The target is a DNA ligase from an unclassified Caudoviricetes virus.

Target sequence: MAQRTLFSRPSGPKVSKPIKRRPKVQLDREVLELINRRQRQILVHSNLYYRQNVNLITDAQYDRWSHQLYDLIQDHPKEFRKSAWYEAFRTFDGNTGMGLPYTDPWVEGTATHLLKISGGQPT

Starting nanobody, numbered sequentially along the chain: QVQLQESGGGLVQAGGSLRLSCAASGNISSILAMGWYRQAPGKEREFVAGISVGDTTYADSVKGRFTISRDNAKNTVYLQMNSLKPEDTAVYYCAAITDYDFGAYWGQGTQVTVSS

Here is the predicted structure of the unmutated complex.
Amino acid sequence: MAQRTLFSRPSGPKVSKPIKRRPKVQLDREVLELINRRQRQILVHSNLYYRQNVNLITDAQYDRWSHQLYDLIQDHPKEFRKSAWYEAFRTFDGNTGMGLPYTDPWVEGTATHLLKISGGQPT
Amino acid sequence: QVQLQESGGGLVQAGGSLRLSCAASGNISSILAMGWYRQAPGKEREFVAGISVGDTTYADSVKGRFTISRDNAKNTVYLQMNSLKPEDTAVYYCAAITDYDFGAYWGQGTQVTVSS
Repeated sequence: MAQRTLFSRPSGPKVSKPIKRRPKVQLDREVLELINRRQRQILVHSNLYYRQNVNLITDAQYDRWSHQLYDLIQDHPKEFRKSAWYEAFRTFDGNTGMGLPYTDPWVEGTATHLLKISGGQPT
Repeated sequence: QVQLQESGGGLVQAGGSLRLSCAASGNISSILAMGWYRQAPGKEREFVAGISVGDTTYADSVKGRFTISRDNAKNTVYLQMNSLKPEDTAVYYCAAITDYDFGAYWGQGTQVTVSS
């Protein structure tokens, strides 16, 4: 027997609202894509900055993306919860990437490849 | 997201020169870096040269002979290849990396053949 009442509870009320189901099909896919993209950008550029001592974007651009990502997370909790790096960004405050997992193997491999083609020098 | 079109390949004698071009179109504002790779028959594709906003890099085998440059008004990257050797014979691919997905975008390739 499947445990399908992930969140539909029978006594939900009189309700005839099934709810639920804010169903996943109600996600704004463009917002989810943007959250995922900003997460990747912040992680990769944090690796470049903290681990490789290289900047391929300006501090101002990094800060704009950080603040935008923070706002997206606050304004779109459903999409954020489905984002690829949800756990990493759950406590993100929009100000610094220092506590983020920018040493994750995918992040580091991606940053290193970008450095190779962009002409930067790894540490 | 990004389309790349190479041109300028051909046959040239050893010691000669050739200039490759790569024009980018599509979502070009997302490009972080562009460059050239090459693949000789029976070998893996290898890095040749790359360029970003403020820097260039070269594979050791081409340093001093090849120069990468960019015309931002035309969204085109060039590879000037001087002092060509038979070992430079390969299909040359233009590549771009975007901050959109950090994936590589590739052109179709252009053949460079250096004869003795």

Nothing was tested at the bench, so every structure and every effect on binding is a computed prediction.

## Design 1: L32T/D101R

The binder's Leu32, in CDR1, packed against the target's Leu114, while Asp101 in CDR3 only grazed the target's Arg40. Compared with the starting design, L32T/D101R was predicted to bind worse, and no reliable pose emerged. A reduced hydrophobic contact or a new positive charge beside Arg40 could each have been responsible.

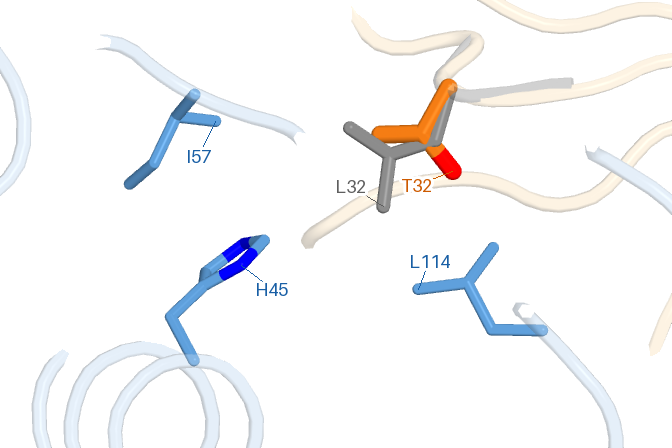
L32T near the target's His45, Ile57 and Leu114, overlaid on the earlier pose, with the old side chain gray, the new one orange and target residues blue. These views use one predicted model apiece and draw its polar contacts as dashes; a bond that most other predictions lack is treated as absent in the text.

## Design 2: T57D

Thr57 in the binder's CDR2 rested against the target's Gly119. With the starting design still the baseline, T57D lowered predicted affinity. The model could not place this variant with confidence. A carboxylate may be a poor neighbor for the backbone carbonyls along this part of the target.

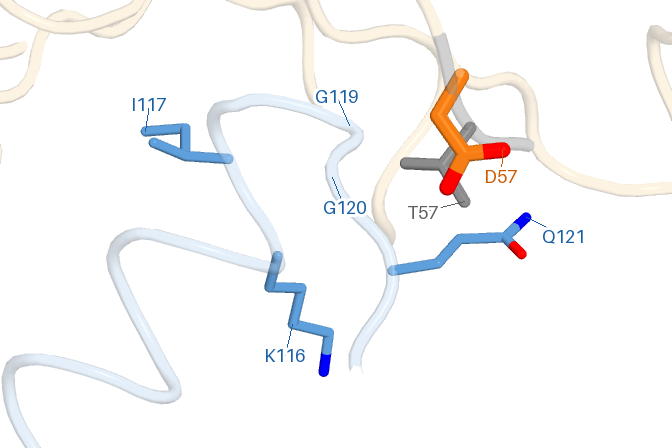
T57D beside the target's Lys116, Ile117 and Gly119.

## Design 3: A33L/I51L

The binder's Ala33, in CDR1, touched the target's Ile117 and Ser118, and Ile51 in CDR2 made a backbone-to-backbone hydrogen bond with Ile117. A33L/I51L left predicted engagement about unchanged and was not kept. Leu33 reached the target's Leu114 as well, but Leu51 lost the hydrogen bond, so a gain and a loss may have cancelled.

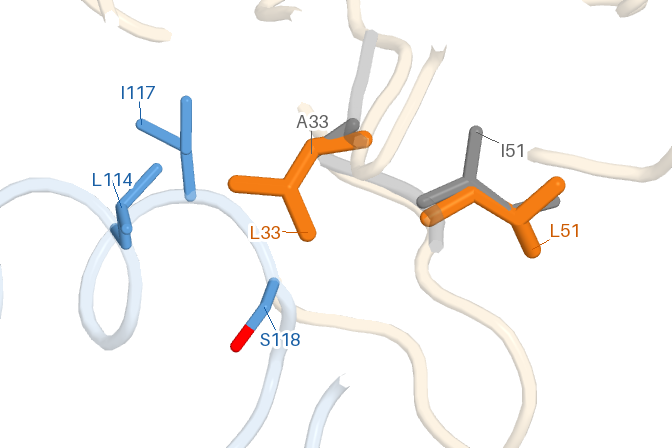
A33L/I51L with the target's Leu114, Ile117 and Ser118.

## Design 4: T56Y/D101S

Both binder residues were peripheral: Thr56 in CDR2 brushed the target's Ser118 and Gly119, and Asp101 brushed its Arg40. Here T56Y/D101S reduced computed binding and gave no dependable pose. Such light contacts do not explain the loss, though both designs that removed Asp101 fared poorly.

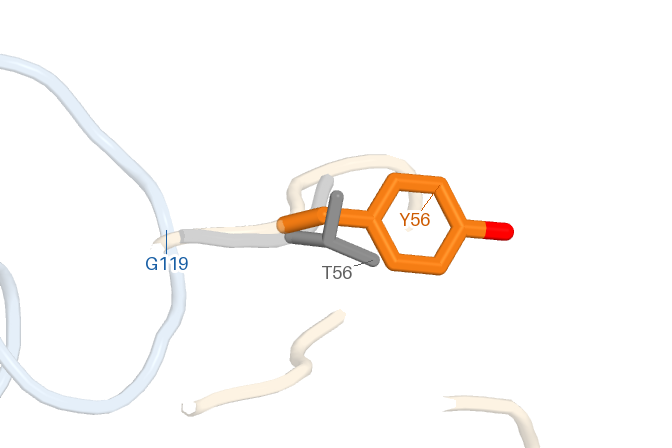
T56Y near the target's Gly119, overlaid on the earlier pose.

## Design 5: T57N

This substitution returned to the binder's Thr57, which lay against the target's Gly119. With T57N, predicted binding went up, making this the best design so far. Asn57 kept the Gly119 contact and added a hydrogen bond to the backbone of the target's Lys116. Asparagine is about the size of aspartate but is neutral and can donate a hydrogen bond, which probably explains their different outcomes.

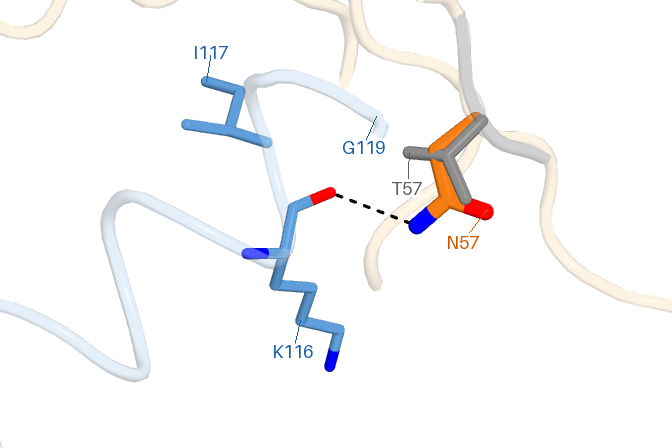
T57N with the target's Lys116, Ile117 and Gly119.

## Design 6: G54V/Y100D

The binder's Gly54, in CDR2, had no consistent contact. Tyr100 in CDR3 hydrogen-bonded to the target's Glu33, lay against Arg37 and bonded through its backbone to Arg40. The G54V/Y100D variant was predicted to bind better than the best design so far, and both substitutions were carried forward with T57N.

The new Val54 packed against the target's Leu56, while Asp100 gave up the Glu33 bond and kept the other contacts. Either the added hydrophobic contact or a negative charge near the arginines could have helped.

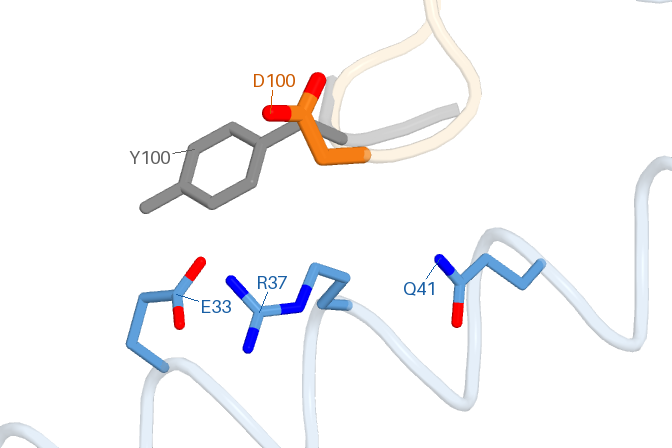
Y100D near the target's Glu33, Arg37 and Gln41.

## Design 7: A33V

The binder's Ala33 sat against the target's Ile117 and Ser118. Relative to the best design so far, A33V lowered modelled affinity. Val33 touched the same residues, but the binder lost Ile51's backbone bond and two framework contacts: Tyr37's hydrogen bond to the target's His113 and Phe47's packing against its Lys116. Since leucine had been tolerated alongside I51L, valine's branching close to the backbone may have mattered more than its size.

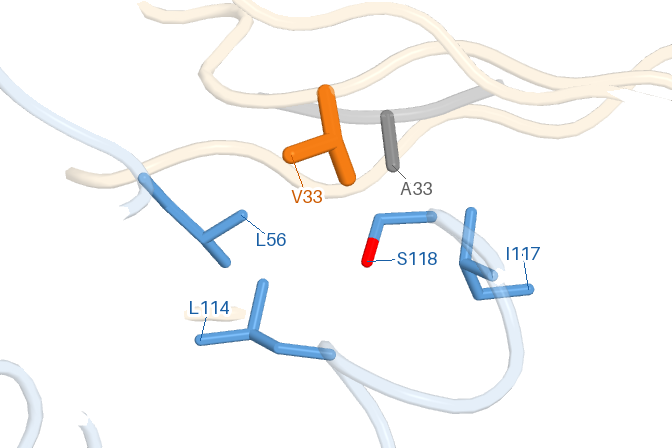
A33V among the target's Leu56, Leu114, Ile117 and Ser118.

## Design 8: G50N

Gly50 in the binder's CDR2 made only glancing contact with the target's Ile117. The predicted outcome of G50N was a large loss. Asn50 hydrogen-bonded to the backbone of the target's Ser118, but the binder shifted, losing Ala33's packing and Tyr37's bond to the target's His113. The original arrangement probably had no room for this side chain.

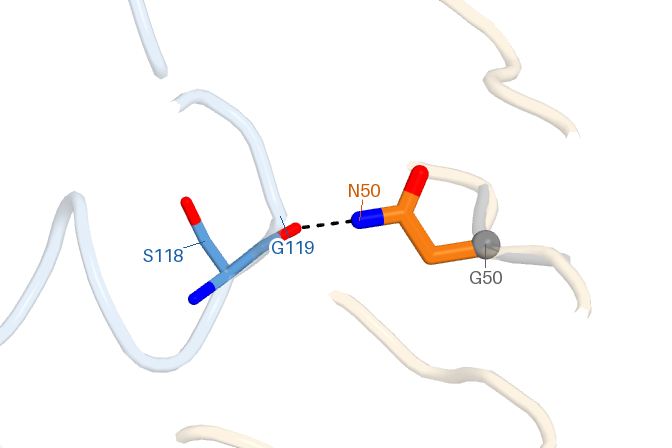
G50N by the target's Ser118 and Gly119, with the earlier binder superposed.

## Design 9: D55H/N57Y

In the binder's CDR2, Asp55 lay against the target's Gly119 and Asn57 bonded to the backbone of its Lys116. Here D55H/N57Y sharply reduced predicted binding. His55 scarcely reached the target's Asn55, and Tyr57 lay on Gly119 and Gly120 without the Lys116 bond. The pose moved, again costing Ala33's packing and Tyr37's bond to the target's His113. Either ring may have been too bulky.

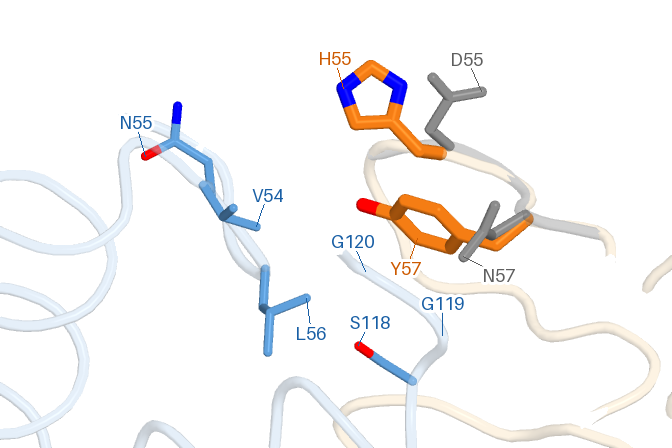
D55H/N57Y near the target's Asn55, Leu56 and Ser118 to Gly120, with the earlier binder superposed.

## Design 10: I51S/F102L

The binder's Ile51 held the backbone bond to the target's Ile117, and Phe102 in CDR3 nestled among the target's Arg40, Gln41, Val44, Thr110 and Leu114. With I51S/F102L, computed binding fell far below the best design so far, and no credible pose was found. Leucine may have underfilled the site that the phenyl ring occupied, but I51S could also have contributed.

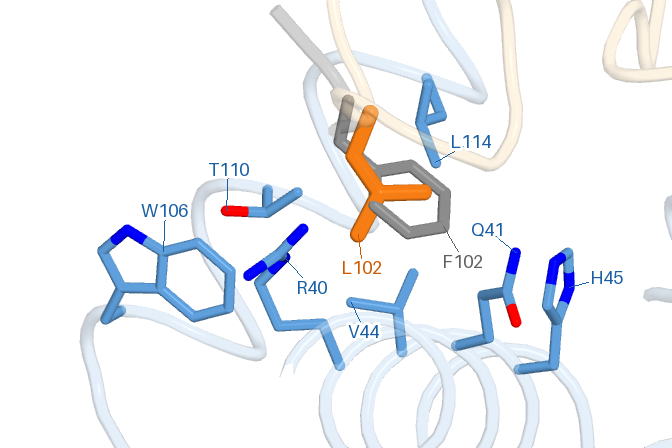
F102L amid the target's Arg40, Gln41, Val44, Thr110 and Leu114.

## Design 11: S52A/D100E

Ser52 in the binder's CDR2 hydrogen-bonded to the backbone of the target's Ser118, while Asp100 touched the target's Arg37 and bonded through its backbone to Arg40. The S52A/D100E variant was predicted to bind worse. Glu100 preserved Asp100's contacts, whereas Ala52 touched Ser118 without the hydrogen bond, and the binder's Val54 left the target's Leu56. The missing hydroxyl seemed the likelier cause, although it was not tested alone.

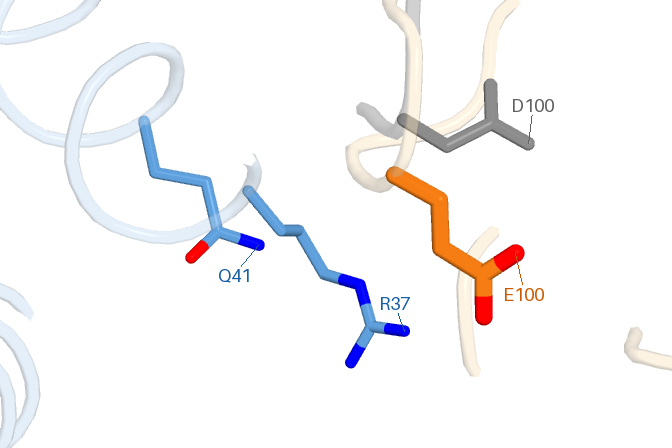
D100E beside the target's Arg37 and Gln41.

## Design 12: I97V

Ile97 in the binder's CDR3 packed against the target's His113, Leu114 and Ile117. Against the best design so far, I97V lowered expected affinity. Val97 retained Leu114 and Ile117 but no longer reached His113, suggesting that isoleucine's extra carbon helped fill this largely hydrophobic patch.

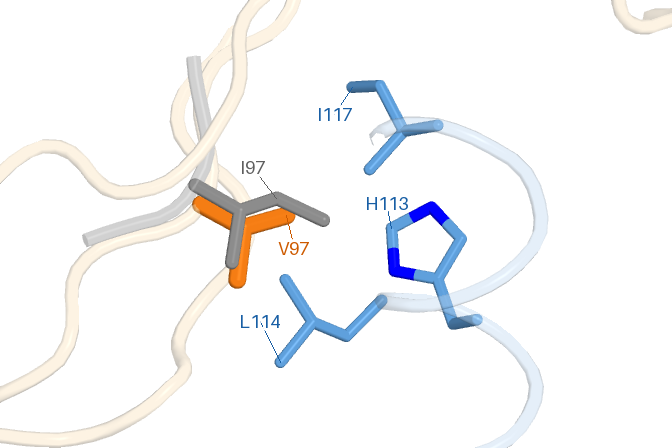
I97V facing the target's His113, Leu114 and Ile117.

## Design 13: A33Y

This design again replaced the binder's Ala33, which contacted the target's Ile117 and Ser118. For predicted engagement, A33Y was a large loss. Tyr33 hydrogen-bonded to the backbone of both residues, but the binder moved and shed the same Tyr37, Phe47 and Ile51 contacts as with valine. The ring apparently could not be accommodated without disturbing its neighbors.

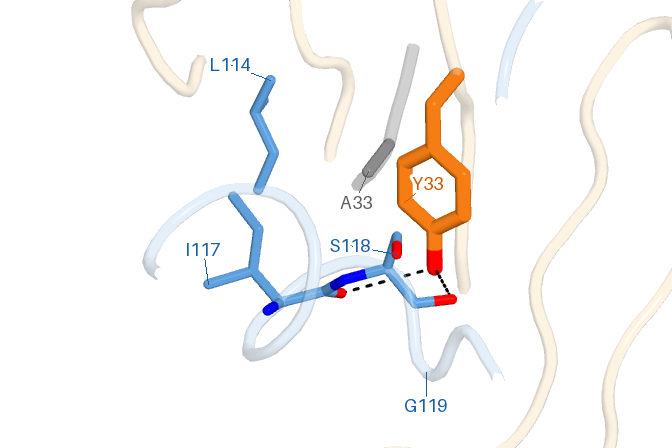
A33Y with the target's Leu114, Ile117, Ser118 and Gly119.

## Design 14: G50N/S52P

The binder's Gly50 skimmed the target's Ile117, and Ser52 bonded to the backbone of its Ser118. Here G50N/S52P greatly weakened modelled binding, leaving no trustworthy pose. G50N had already been very costly alone, so the proline's share was unclear, though it lacks both serine's hydroxyl and its backbone NH.

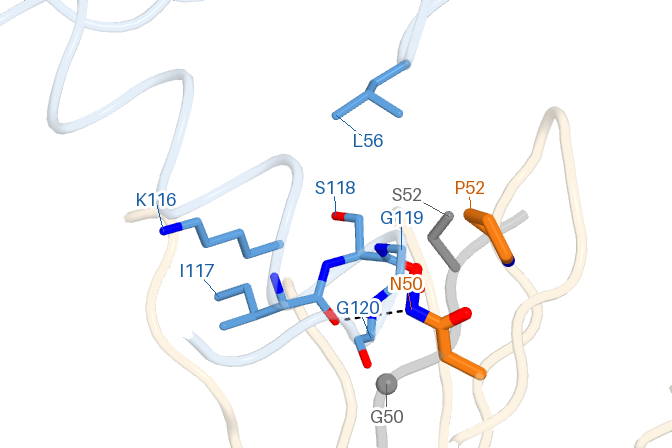
G50N/S52P alongside the target's Leu56 and Lys116 to Gly120.

## Design 15: G50T/S52E

The same binder pair was changed, Gly50 next to the target's Ile117 and Ser52 bonded to its Ser118. With G50T/S52E, predicted binding was far down on the best design so far, and the complex could not be modelled confidently. Both substitutions added bulk where CDR2 ran close to the target, so crowding was a plausible cause.

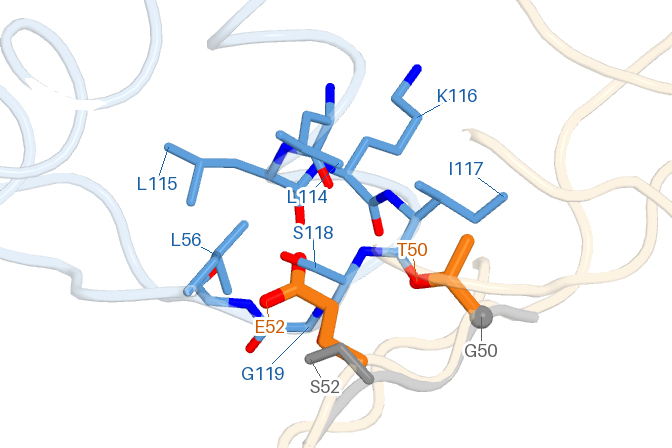
G50T/S52E near the target's Leu56 and Leu114 to Gly120, overlaid on the earlier pose.

## Design 16: I51M

The binder's Ile51 met the target through its backbone bond to Ile117. The I51M variant was predicted to bind far worse. Met51 only brushed the target's Ser118, and in the shifted pose Ala33, Tyr37 and Phe47 each lost a target contact. Isoleucine's side chain may support CDR2 from within the nanobody, a job that leucine might approximate better than the longer, more flexible methionine.

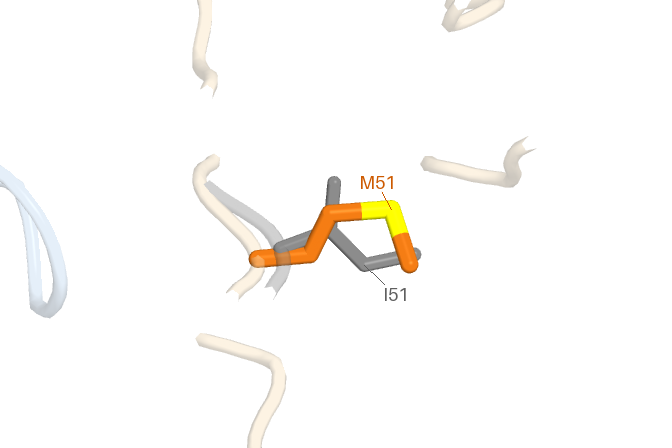
I51M with the earlier binder superposed and no target residue close enough to be drawn.

## Design 17: I51S/A104S

The binder's Ile51 bonded to the backbone of the target's Ile117, while Ala104 in CDR3 had no stable contact. With the best design so far as the baseline, I51S/A104S lowered predicted affinity. Ser51 and Ser104 merely grazed the target's Ser118 and His113, respectively. The backbone bond disappeared, as did Tyr37's bond to His113 and Phe47's contact with the target's Lys116. That fitted a supporting role for Ile51, although A104S was not separated from it.

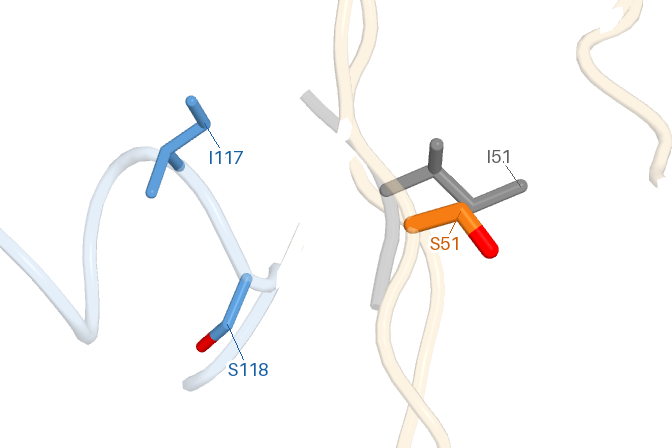
I51S near the target's Ile117 and Ser118.

## Design 18: L32K

The binder's Leu32 lay against the target's Leu114. The computed outcome of L32K was a loss of binding. Lys32 hardly touched Leu114, and the pose shifted, separating the binder's Val54, Ile97 and Asp99 from the target's Leu56, Ile117 and Trp65, respectively. As the earlier threonine design had hinted, this spot probably favors a nonpolar side chain.

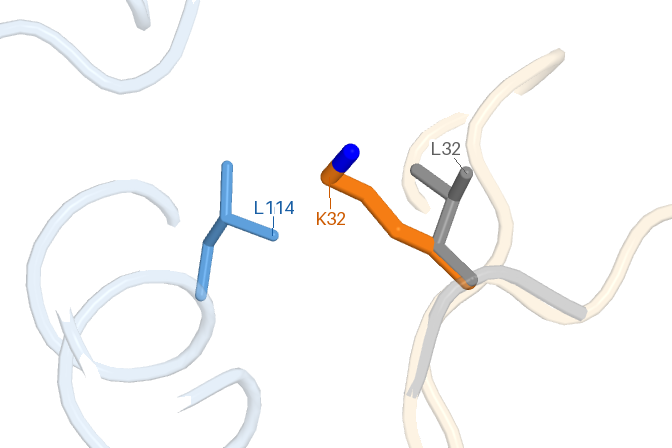
L32K beside the target's Leu114, with the earlier binder superposed.

## Design 19: D55G

The binder's Asp55 rested on the target's Gly119. Here D55G raised predicted binding and was kept. Gly55 itself only skimmed the target's Ser118 and Gly119, but the neighboring Val54 gained contacts with the target's Val54 and Ser118, while the binder's Asp100 lost its packing against the target's Arg37. Glycine's flexibility, or the removal of a charge, may have let the CDR2 turn settle closer.

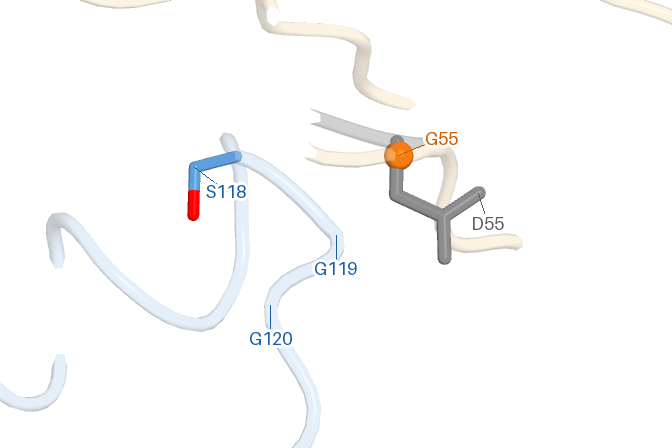
D55G next to the target's Ser118, Gly119 and Gly120.

## What the predictions favor

The best design overall carried G54V, D55G, T57N and Y100D. It was predicted to bind far better than the starting nanobody, with moderate confidence in the modelled interface.

Final sequence: QVQLQESGGGLVQAGGSLRLSCAASGNISSILAMGWYRQAPGKEREFVAGISVVGTNYADSVKGRFTISRDNAKNTVYLQMNSLKPEDTAVYYCAAITDDDFGAYWGQGTQVTVSS

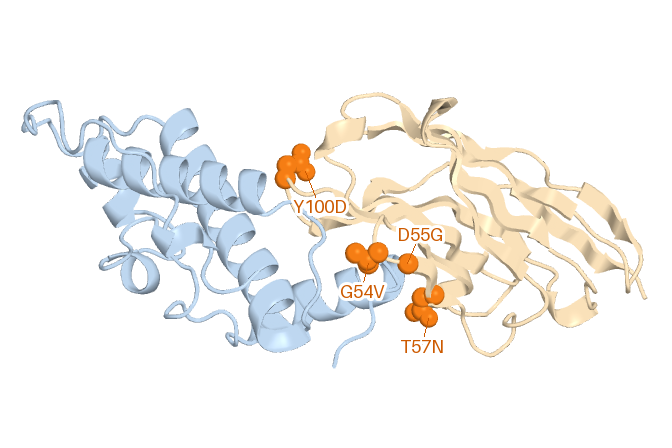
The final complex, with the target pale blue, the binder pale orange and side chains that differ from the start as orange spheres.

The predictions favor a binder that fits closely along the target's His113 to Gly119. On the binder, that means hydrophobic Leu32 and Ile97 against Leu114, a compact Ala33 against Ile117 and Ser118, and framework residues Tyr37 and Phe47 reaching His113 and Lys116. In CDR2, they favor glycine at 50 and 55, isoleucine at 51, and the small, neutral hydrogen-bonders Ser52 and Asn57 facing the target's backbone. The binder's Val54 adds nonpolar contact with the target's Val54 and Leu56.

Across the interface, the favored CDR3 sets the aromatic Phe102 among the target's Arg40, Gln41, Val44, Thr110 and Leu114, with Asp99 bonded to the target's Gln41 and His45 and the backbone of Asp100 to its Arg40. The preferences at binder positions 52, 54, 100 and 102 are less certain, because none was changed alone.

The predictions argue against lysine at binder position 32, valine or tyrosine at 33, added bulk at 50, methionine at 51, aspartate at 57 and a shorter side chain at 97. They also give little reward for a new hydrogen bond that comes at the price of displacing the binder from its existing contacts.